# Designing an antibody Fv against the small subunit of exodeoxyribonuclease 7

The binder covers a surface made of two helical stretches and the short loop between them, a mixture of polar, charged and hydrophobic side chains. This surface belongs to the small subunit of exodeoxyribonuclease 7 from Hahellaceae.

Target sequence: MKLADFENTLQQLEGLVQKLERGDLSLDESLSVYEQGISLSRHCQQALQTAEQKVTLLSREAIAALQKSGDGKVPTPEEEAGR

Starting Fv: VH: EVQLQQSGPELVKPGASVKMSCKASGYTFTRRSLHWVKQKPGQGLEWIGYINPKKGNTKYNEKFKGKATLTSDKSSSTAYMELSSLTSEDSAVYYCARENTFRYWGQGTLVTVSA VL: DIVMTQSPATLSVTPGDRVSLSCRASQSILDFLHWYRQKSHESPRLLIKYAKRLNSGIPSRFSGSGSGSDFTLSINSVEPEDVGVYYCQNDMGIPHTFGSGTKLEIK

This is the structural model for those sequences.
Amino acid sequence: MKLADFENTLQQLEGLVQKLERGDLSLDESLSVYEQGISLSRHCQQALQTAEQKVTLLSREAIAALQKSGDGKVPTPEEEAGR
Amino acid sequence: EVQLQQSGPELVKPGASVKMSCKASGYTFTRRSLHWVKQKPGQGLEWIGYINPKKGNTKYNEKFKGKATLTSDKSSSTAYMELSSLTSEDSAVYYCARENTFRYWGQGTLVTVSA
Amino acid sequence: DIVMTQSPATLSVTPGDRVSLSCRASQSILDFLHWYRQKSHESPRLLIKYAKRLNSGIPSRFSGSGSGSDFTLSINSVEPEDVGVYYCQNDMGIPHTFGSGTKLEIK
Repeated sequence: MKLADFENTLQQLEGLVQKLERGDLSLDESLSVYEQGISLSRHCQQALQTAEQKVTLLSREAIAALQKSGDGKVPTPEEEAGR
Repeated sequence: EVQLQQSGPELVKPGASVKMSCKASGYTFTRRSLHWVKQKPGQGLEWIGYINPKKGNTKYNEKFKGKATLTSDKSSSTAYMELSSLTSEDSAVYYCARENTFRYWGQGTLVTVSA
Repeated sequence: DIVMTQSPATLSVTPGDRVSLSCRASQSILDFLHWYRQKSHESPRLLIKYAKRLNSGIPSRFSGSGSGSDFTLSINSVEPEDVGVYYCQNDMGIPHTFGSGTKLEIK
């Protein structure tokens, strides 16, 4: 899921919430809005999981870059697992 | 036979305010939101905002915040829109419309702002 | 704000023609798209709701299609009473933006 798709999905979720807040939907319309909301929420959850994985990889790359540039390193507890 | 009966035309001067009405009949007034839409002569439609008559809560198009104020009166089944600080750009027909699909529309209120 | 782009701006047809009116949203609005017709000196009238659902009392010659960002209103055999301006309307979120309209004329 692209970043632009994530932002669009959040806007769609906000729109669905606004429809429910308006309080003028029939039961069938409310169920349809709720079902679409659940689907959009799952898409957002998947995108966040992907972004978390990317952040984890970037953090590992940043740690590796610091290890290359450091001479008498002082390891931190959170980073020691690799040593 | 849902009906939305709007108040008559208004001729007003720049800088003044105008308050128009939309009287609903044929349904339970508090069960549906009422929306307001602007149409300048020979032009398209522009959504202003809505009011939920049950709780009195409102939402506005950001463009109309400070210009339009939406209220309602449950006892008379009537929604109101007040336009403030009128300019020639406010000269238009203003419609009220019911619920999210705008299935029912009032007949429109013509506002003419003229010096 | 979601921009609704309608084309063509004007459409001149002969009774009996099949016509299609286009509406494009600047981002996906799922199926929260409604179509209206406005005749001269009248309030708009709802034709199609949720992109494809024919409103009660509207002739079956009208139909809607599309989802997401590209939508079409079709009239399979235009009648003289179909003269007017057709608007699409975003109902995904606030503000509920309208297209600029397509004027349908009879030659």

All structures here are computed, and each verdict on binding is a prediction drawn from a modeled interface, with nothing measured. Binder residues are marked VH or VL and numbered sequentially along each chain. The covered helices include target Q11, Q12, G15, L16, Q18, K19 and R22, then E29, V33 and Q36, while the loop runs from G23 to S26. Each step is compared with the parent sequence, the best design up to that point.

## Step 1: VH R31Y

What happens when an aromatic ring replaces an arginine in CDR-H1? VH R31Y is predicted to bind about as well as the parent sequence. The arginine only grazes target D24, and the tyrosine only grazes G23 and D24. Neither engages the loop firmly, which probably explains why the charge matters so little. Arginine stays.

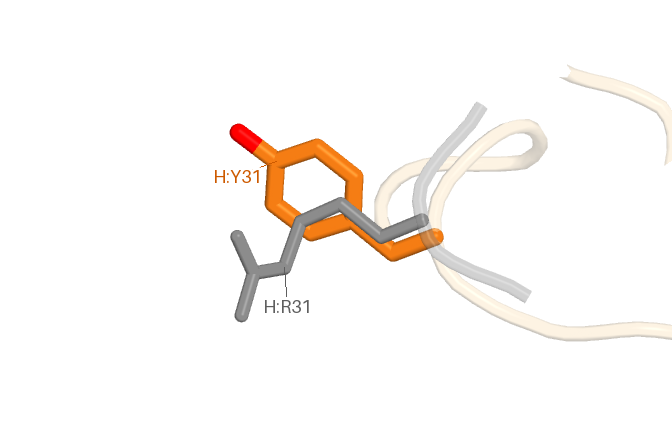
VH R31Y, with no target residue near enough to draw; close-ups show the old side chain in gray, the new one in orange and target residues in blue. Each close-up shows one of several predicted models, with close polar atoms joined by dashes; a bond that most other predictions lack is treated as absent in the text.

## Step 2: VL Y50F

How much does one hydroxyl in CDR-L2 matter? VL Y50F is expected to be a much weaker binder. The tyrosine donates a hydrogen bond to target E29, and with phenylalanine the Fv has no reliably modeled position on the target. A plausible reading is that a wholly nonpolar ring makes a poor neighbor for this carboxylate. The substitution is dropped.

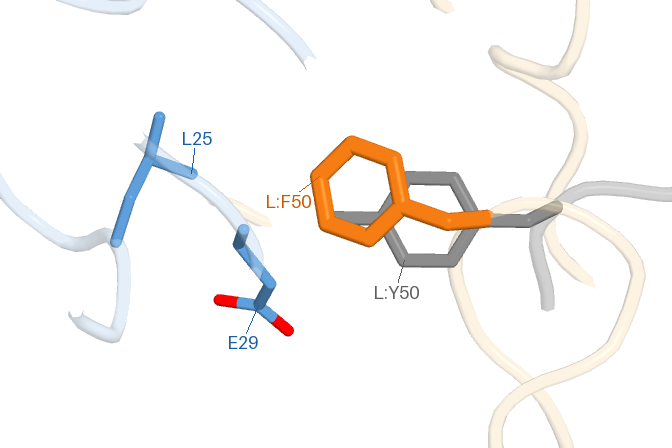
VL Y50F with target L25 and E29.

## Step 3: VL H96Y

Does tyrosine suit the end of CDR-L3 more than histidine? VL H96Y is predicted to bind better. The histidine hardly reaches target R22, whereas the tyrosine forms a hydrogen bond with it. The longer side chain apparently closes the gap and offers the arginine an oxygen to bond to. This design becomes the parent sequence.

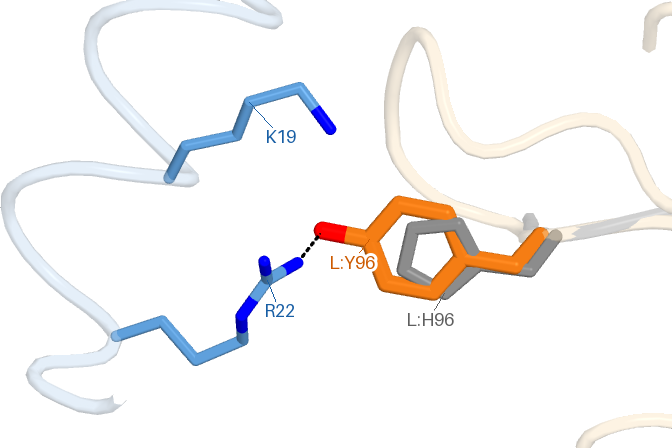
VL H96Y with target K19 and R22.

## Step 4: VH N100Q + VL D31E + VL D91N

What do three chemically conservative substitutions do together? VH N100Q + VL D31E + VL D91N scores far below the parent sequence. In the parent, VH N100 bonds to target D24 through its backbone and packs against L25, while VL D31 skims Q36. VL D91 forms salt bridges with K19 and R22, plus a backbone hydrogen bond to K19.

The variant cannot be placed with confidence. Neutralizing an aspartate that sits between two positive charges is a natural suspect, but the two lengthened side chains could also contribute. None of the three is kept.

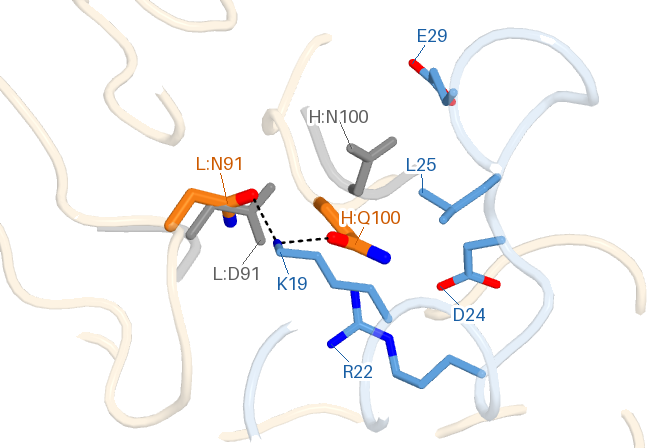
VH N100Q and VL D91N with target K19, R22, D24, L25 and E29.

## Step 5: VH S33F

How does CDR-H1 respond to a ring in place of a serine? VH S33F is predicted to diminish binding. The serine lies against target R22 and hydrogen-bonds to D24, while phenylalanine retains only the contact with R22. Across the interface, VL I94 also loses its packing and backbone bond with Q18. That distant effect suggests the bulky ring shifts the way the Fv sits. Serine is retained.

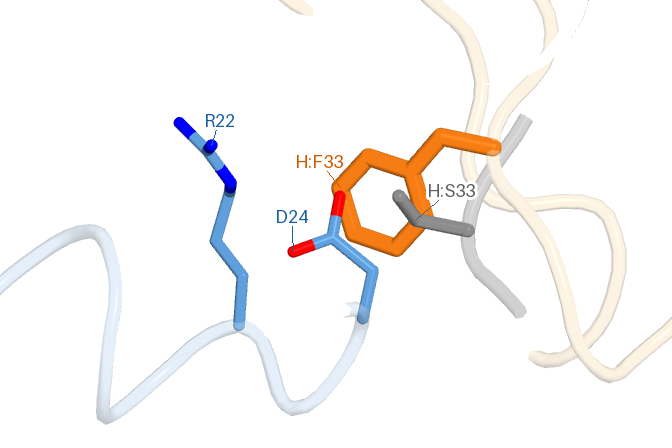
VH S33F with target R22 and D24.

## Step 6: VH N57K + VL S28L + VL I94Q

What follows from changing CDR-H2, CDR-L1 and CDR-L3 at once? VH N57K + VL S28L + VL I94Q is predicted to bind far worse. In the parent, VH N57 is only marginally in touch with target E21. VL S28 bonds to Q12 through both backbone and side chain, and VL I94 rests on Q18 and bonds to it through the backbone.

No dependable arrangement emerges for the variant. Leucine cannot replace the serine's hydroxyl, and glutamine may pack differently from isoleucine, but their effects cannot be separated from each other or from the lysine's. All three are discarded.

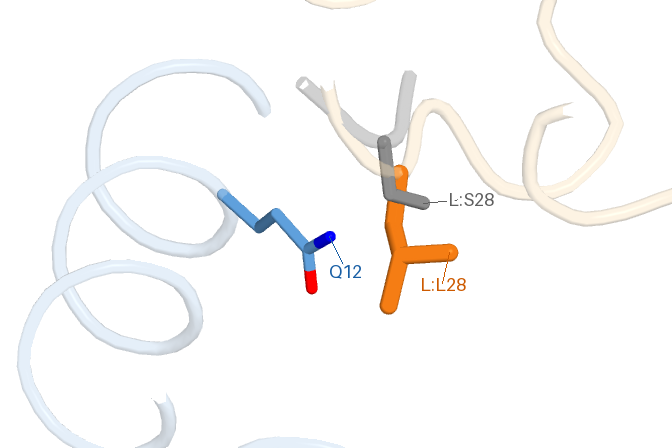
VL S28L with target Q12.

## Step 7: VL I94W

What about tryptophan alone at this CDR-L3 position? VL I94W is expected to reduce affinity sharply. The isoleucine fits against target Q18, but with tryptophan the model finds no convincing way to dock the Fv. The backbone group that bonds to Q18 is present in either residue, so the likelier problem is too little room for the large indole. Isoleucine stays.

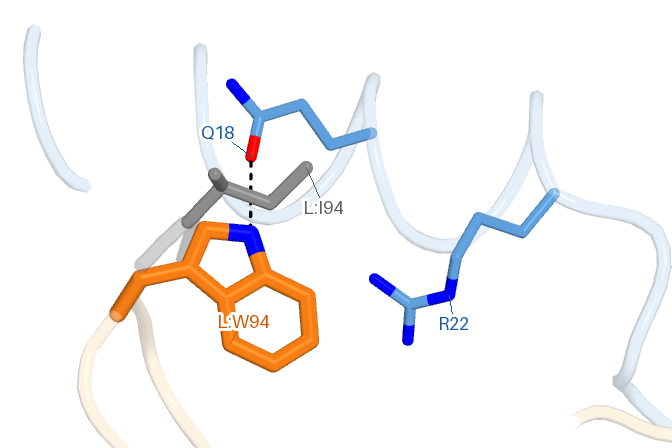
VL I94W with target Q18 and R22.

## Step 8: VL Y96I

How does a branched hydrocarbon compare with the tyrosine from step 3? VL Y96I is expected to be a weaker binder. The hydrogen bond to target R22 disappears, and isoleucine makes only glancing contact, as histidine did. Together, the three residues suggest that this position needs both reach and a polar tip. The parent keeps its tyrosine.

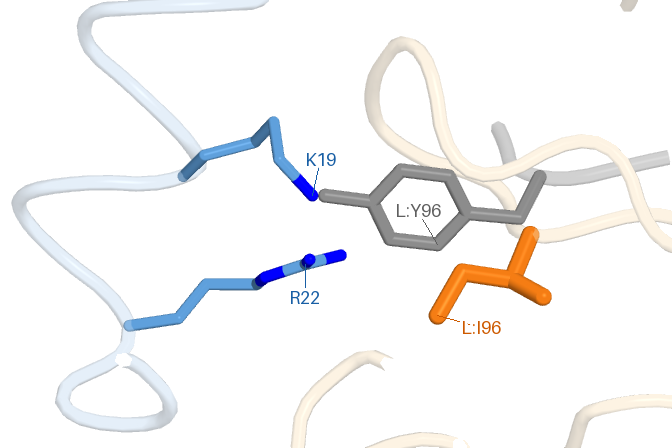
VL Y96I with target K19 and R22.

## Step 9: VL Y50Q

What does glutamine do where phenylalanine was tried earlier? VL Y50Q scores about level with the parent sequence. The tyrosine packs against target E29 and hydrogen-bonds to it, while glutamine makes no lasting contact. However, VH R32 gains a salt bridge with E29 and a bond to the backbone of D24, which may compensate.

The tyrosine's own bond is therefore dispensable here. Bearing in mind that step 2 had a different parent, the position seems to accept a polar residue more readily than a bare ring. Glutamine is not carried forward.

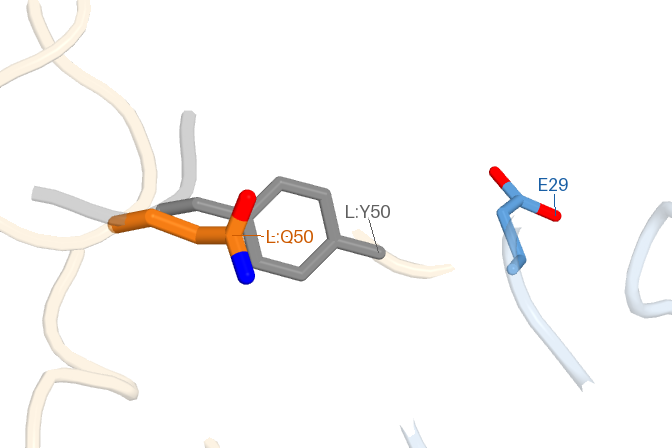
VL Y50Q with target E29.

## Step 10: VH R31Y

Does the substitution from step 1 behave differently with VL Y96 present? VH R31Y again leaves predicted binding essentially unchanged. Arginine brushes target G23, and tyrosine brushes G23 and D24. The repeat supports the view that this side chain is peripheral, and the parent sequence stands.

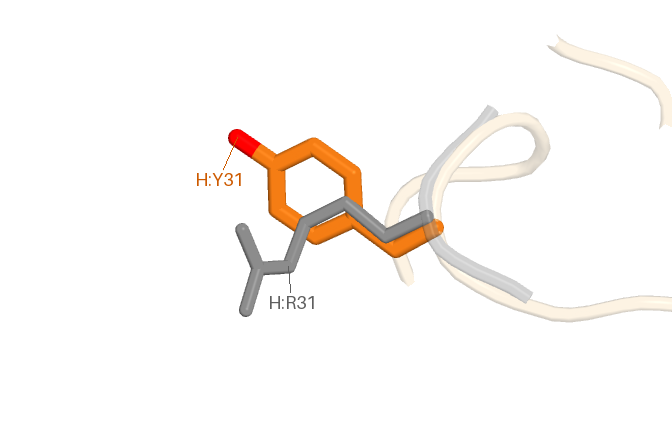
VH R31Y, with no target residue close enough to appear.

## Step 11: VL F32G

What is the effect of removing a CDR-L1 side chain altogether? VL F32G is predicted to bind much worse. The phenylalanine spans both helices, packing against target L16, K19, V33 and Q36. With glycine, the placement of the Fv becomes uncertain. Losing the ring probably leaves this partly hydrophobic patch uncovered and may loosen the loop as well. Phenylalanine is retained.

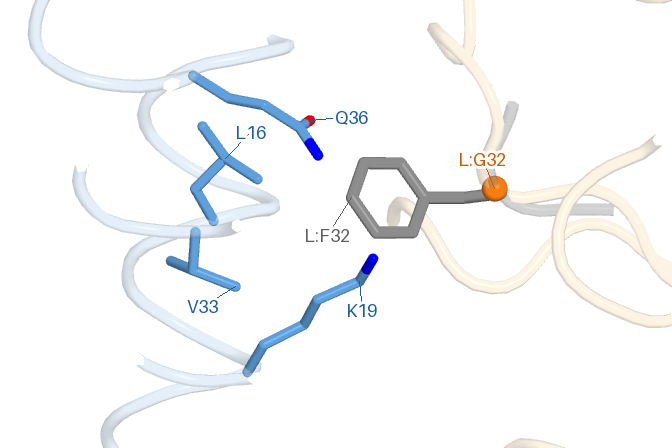
VL F32G with target L16, K19, V33 and Q36.

## Step 12: VH E99G

And what does glycine do at the start of CDR-H3? VH E99G is expected to enhance affinity. Both glutamate and glycine have only faint contact with target D24, but the neighboring VH N100 gains a hydrogen bond to R22. Removing a negative charge near D24 may relieve repulsion, and glycine may let the short loop settle differently. VH G99 joins VL Y96 in the parent sequence.

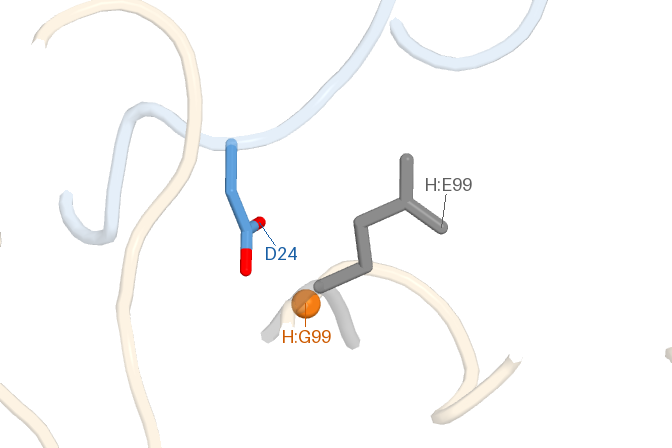
VH E99G with target D24.

## Step 13: VL F32H

How does a smaller, polar ring compare with phenylalanine? VL F32H is predicted to bind about equally well. Histidine still packs on target L16 and K19, gives up packing on V33 and Q36, and hydrogen-bonds to K19 and Q36.

Elsewhere, VL L30 picks up Q36, and VH S33 gains contact with R22 and a backbone bond to D24. VH R32 and VH S33 stop packing on D24, and VL I94 loses its bond to Q18. The exchanges appear to balance, suggesting that either ring can fill this space. The parent sequence is unchanged.

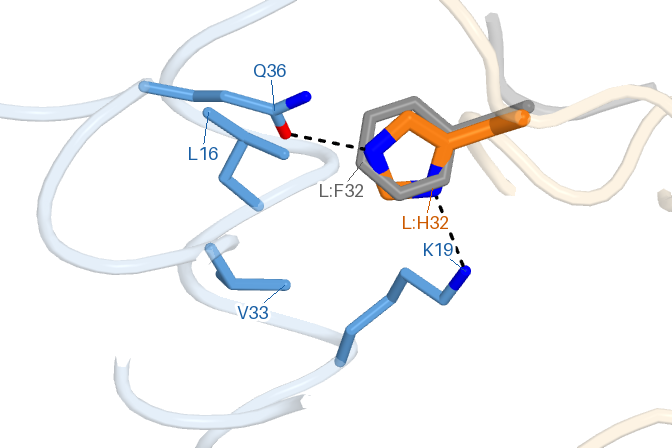
VL F32H with target L16, K19, V33 and Q36.

## Step 14: VH N100R

What does a positive charge bring to CDR-H3? VH N100R scores below the parent sequence. Asparagine hydrogen-bonds to target R22 and E29 and packs on L25. Arginine forms a salt bridge with E29, lies against D24 and E29, and bonds to R22 and D24 through its backbone. However, the L25 contact goes, as does the packing of VL F32 on Q36.

The contacts alone do not clearly explain the decline. The long side chain may fit awkwardly, so that even a new salt bridge fails to pay for it. Arginine is not adopted.

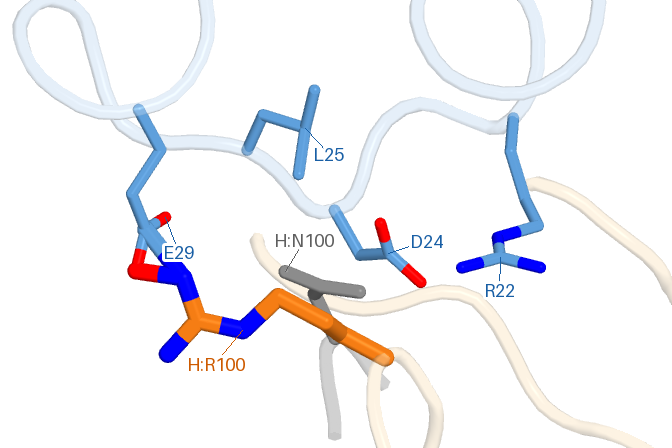
VH N100R with target R22, D24, L25 and E29.

## Step 15: VH T101A

What happens when the next CDR-H3 residue is trimmed? VH T101A makes no appreciable difference to predicted binding. Neither threonine nor alanine holds a steady contact with the target. VH N100 does lose its bond to R22, which cautions against crediting that bond alone for the gain in step 12. Threonine stays.

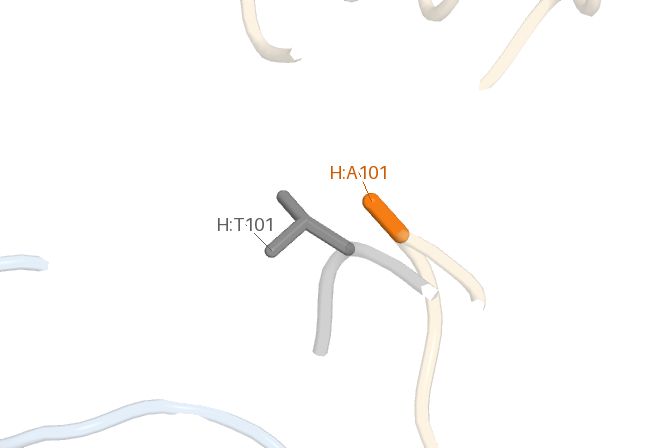
VH T101A, with no target residue within drawing distance.

## Step 16: VH N100S + VL M92L + VL G93F

How does the design respond to changes in both CDR3 loops? VH N100S + VL M92L + VL G93F is predicted to boost binding. VH S100 keeps the asparagine's bond to target E29 and its packing on L25, bonds to R22 through the backbone, and adds packing on D24. VL L92 covers Q12, G15 and L16 as methionine did. VL G93 scarcely met G15 and Q18, whereas VL F93 lies against Q11 and Q12.

Around them, VH S33 trades its bond to D24 for one to the backbone of R22, VH H35 gains packing on R22, and VL Y50 on E29. VH R32 loses packing on D24, and VL I94 its bond to Q18. The added ring and the compact serine are both plausible contributors, but none of the substitutions is tested alone. All three enter the parent sequence.

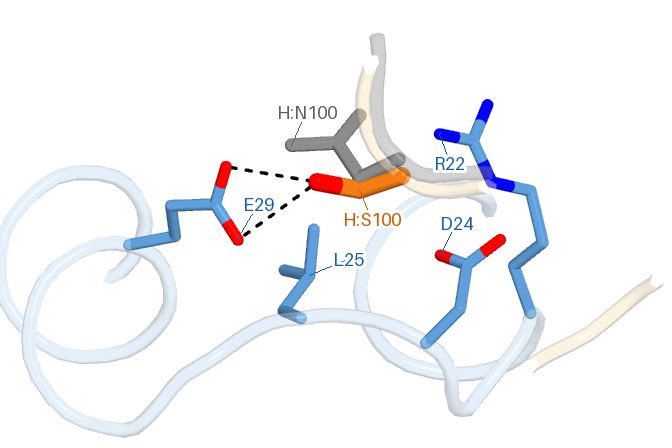
VH N100S with target R22, D24, L25 and E29.

## Step 17: VL R53W

What does tryptophan do in place of a CDR-L2 arginine? VL R53W scores much the same as the parent sequence. Neither residue maintains contact with the target, although VH R32 regains its packing on D24. The position seems to lie outside the working interface, and the substitution is left out.

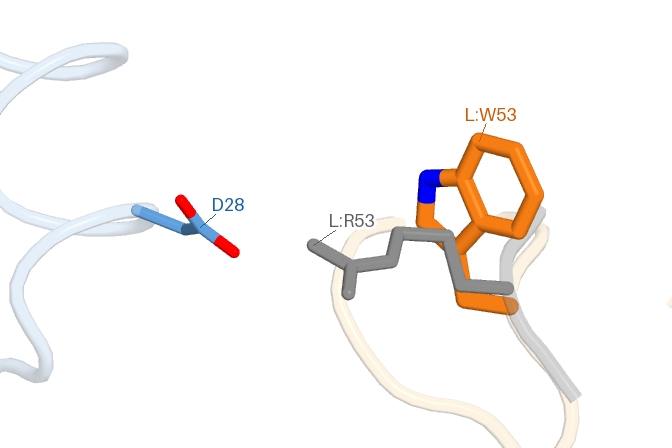
VL R53W with target D28.

## Step 18: VH S33A + VL D31N + VL F32H

What comes of altering both CDR1 loops together? VH S33A + VL D31N + VL F32H is expected to be a binder of similar strength. VH A33 lacks the serine's bond to the backbone of target R22, but packs on R22 and D24 and bonds to D24 through its own backbone. VL N31 bonds to Q36 as aspartate did, and VL H32 again exchanges some packing for bonds to K19 and Q36.

VL Y50 gains a bond to K19, while VH H35 loses its bond to D24, and VH S100 loses its backbone bond to R22 and its packing on D24. Gains and losses seem to cancel, and the parent sequence is kept.

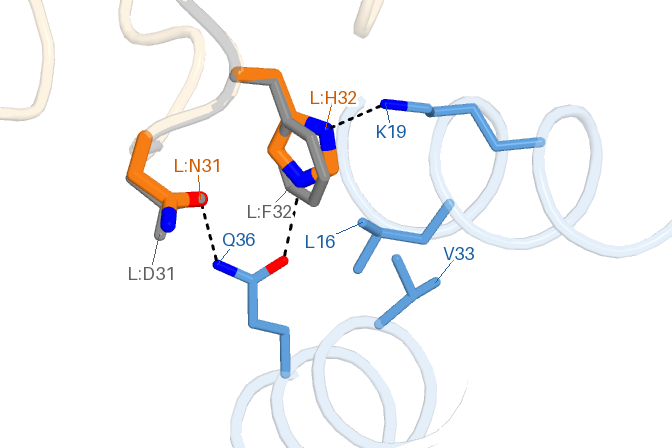
VL F32H and VL D31N with target L16, K19, V33 and Q36.

## The resulting design

The best design comes from step 16 and carries VH E99G + VH N100S + VL M92L + VL G93F + VL H96Y. It is predicted to bind far better than the starting Fv, although its modeled interface is only moderately confident.

Final Fv: VH: EVQLQQSGPELVKPGASVKMSCKASGYTFTRRSLHWVKQKPGQGLEWIGYINPKKGNTKYNEKFKGKATLTSDKSSSTAYMELSSLTSEDSAVYYCARGSTFRYWGQGTLVTVSA VL: DIVMTQSPATLSVTPGDRVSLSCRASQSILDFLHWYRQKSHESPRLLIKYAKRLNSGIPSRFSGSGSGSDFTLSINSVEPEDVGVYYCQNDLFIPYTFGSGTKLEIK

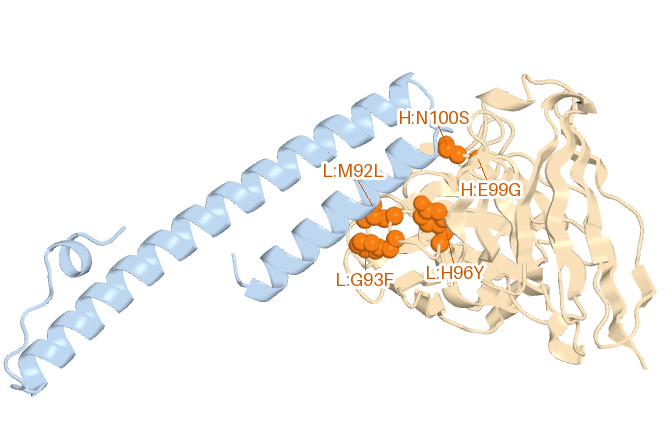
The whole final complex, with the target in pale blue, the binder in pale orange and side chains that differ from the start as orange spheres.

## What this target wants from a binder

The predictions favor surrounding target R22 from both chains. VL 96 does best with the reach and hydroxyl of tyrosine, and aspartate at VL 91 pairs with both R22 and K19, though it is never changed alone. VH H35, VH Y50 and VH N52 also meet R22 but are untested. Around target D24 and L25, compact residues are favored: glycine at VH 99, serine or alanine at VH 33, and serine or asparagine at VH 100.

On the helices, the models favor a ring at VL 32 over target L16 and K19, and a polar residue at VL 50 near E29. The best design also covers Q11, Q12, G15 and L16 with VL L92 and VL F93, supported by hydrogen bonds from VL Q27 and VL S28.

The predictions argue against phenylalanine at VH 33 or VL 50, arginine at VH 100, tryptophan at VL 94, isoleucine at VL 96 and glycine at VL 32. The substitutions tried at VH 31, VH 101 and VL 53, which have little or no target contact, leave predicted binding about where it was.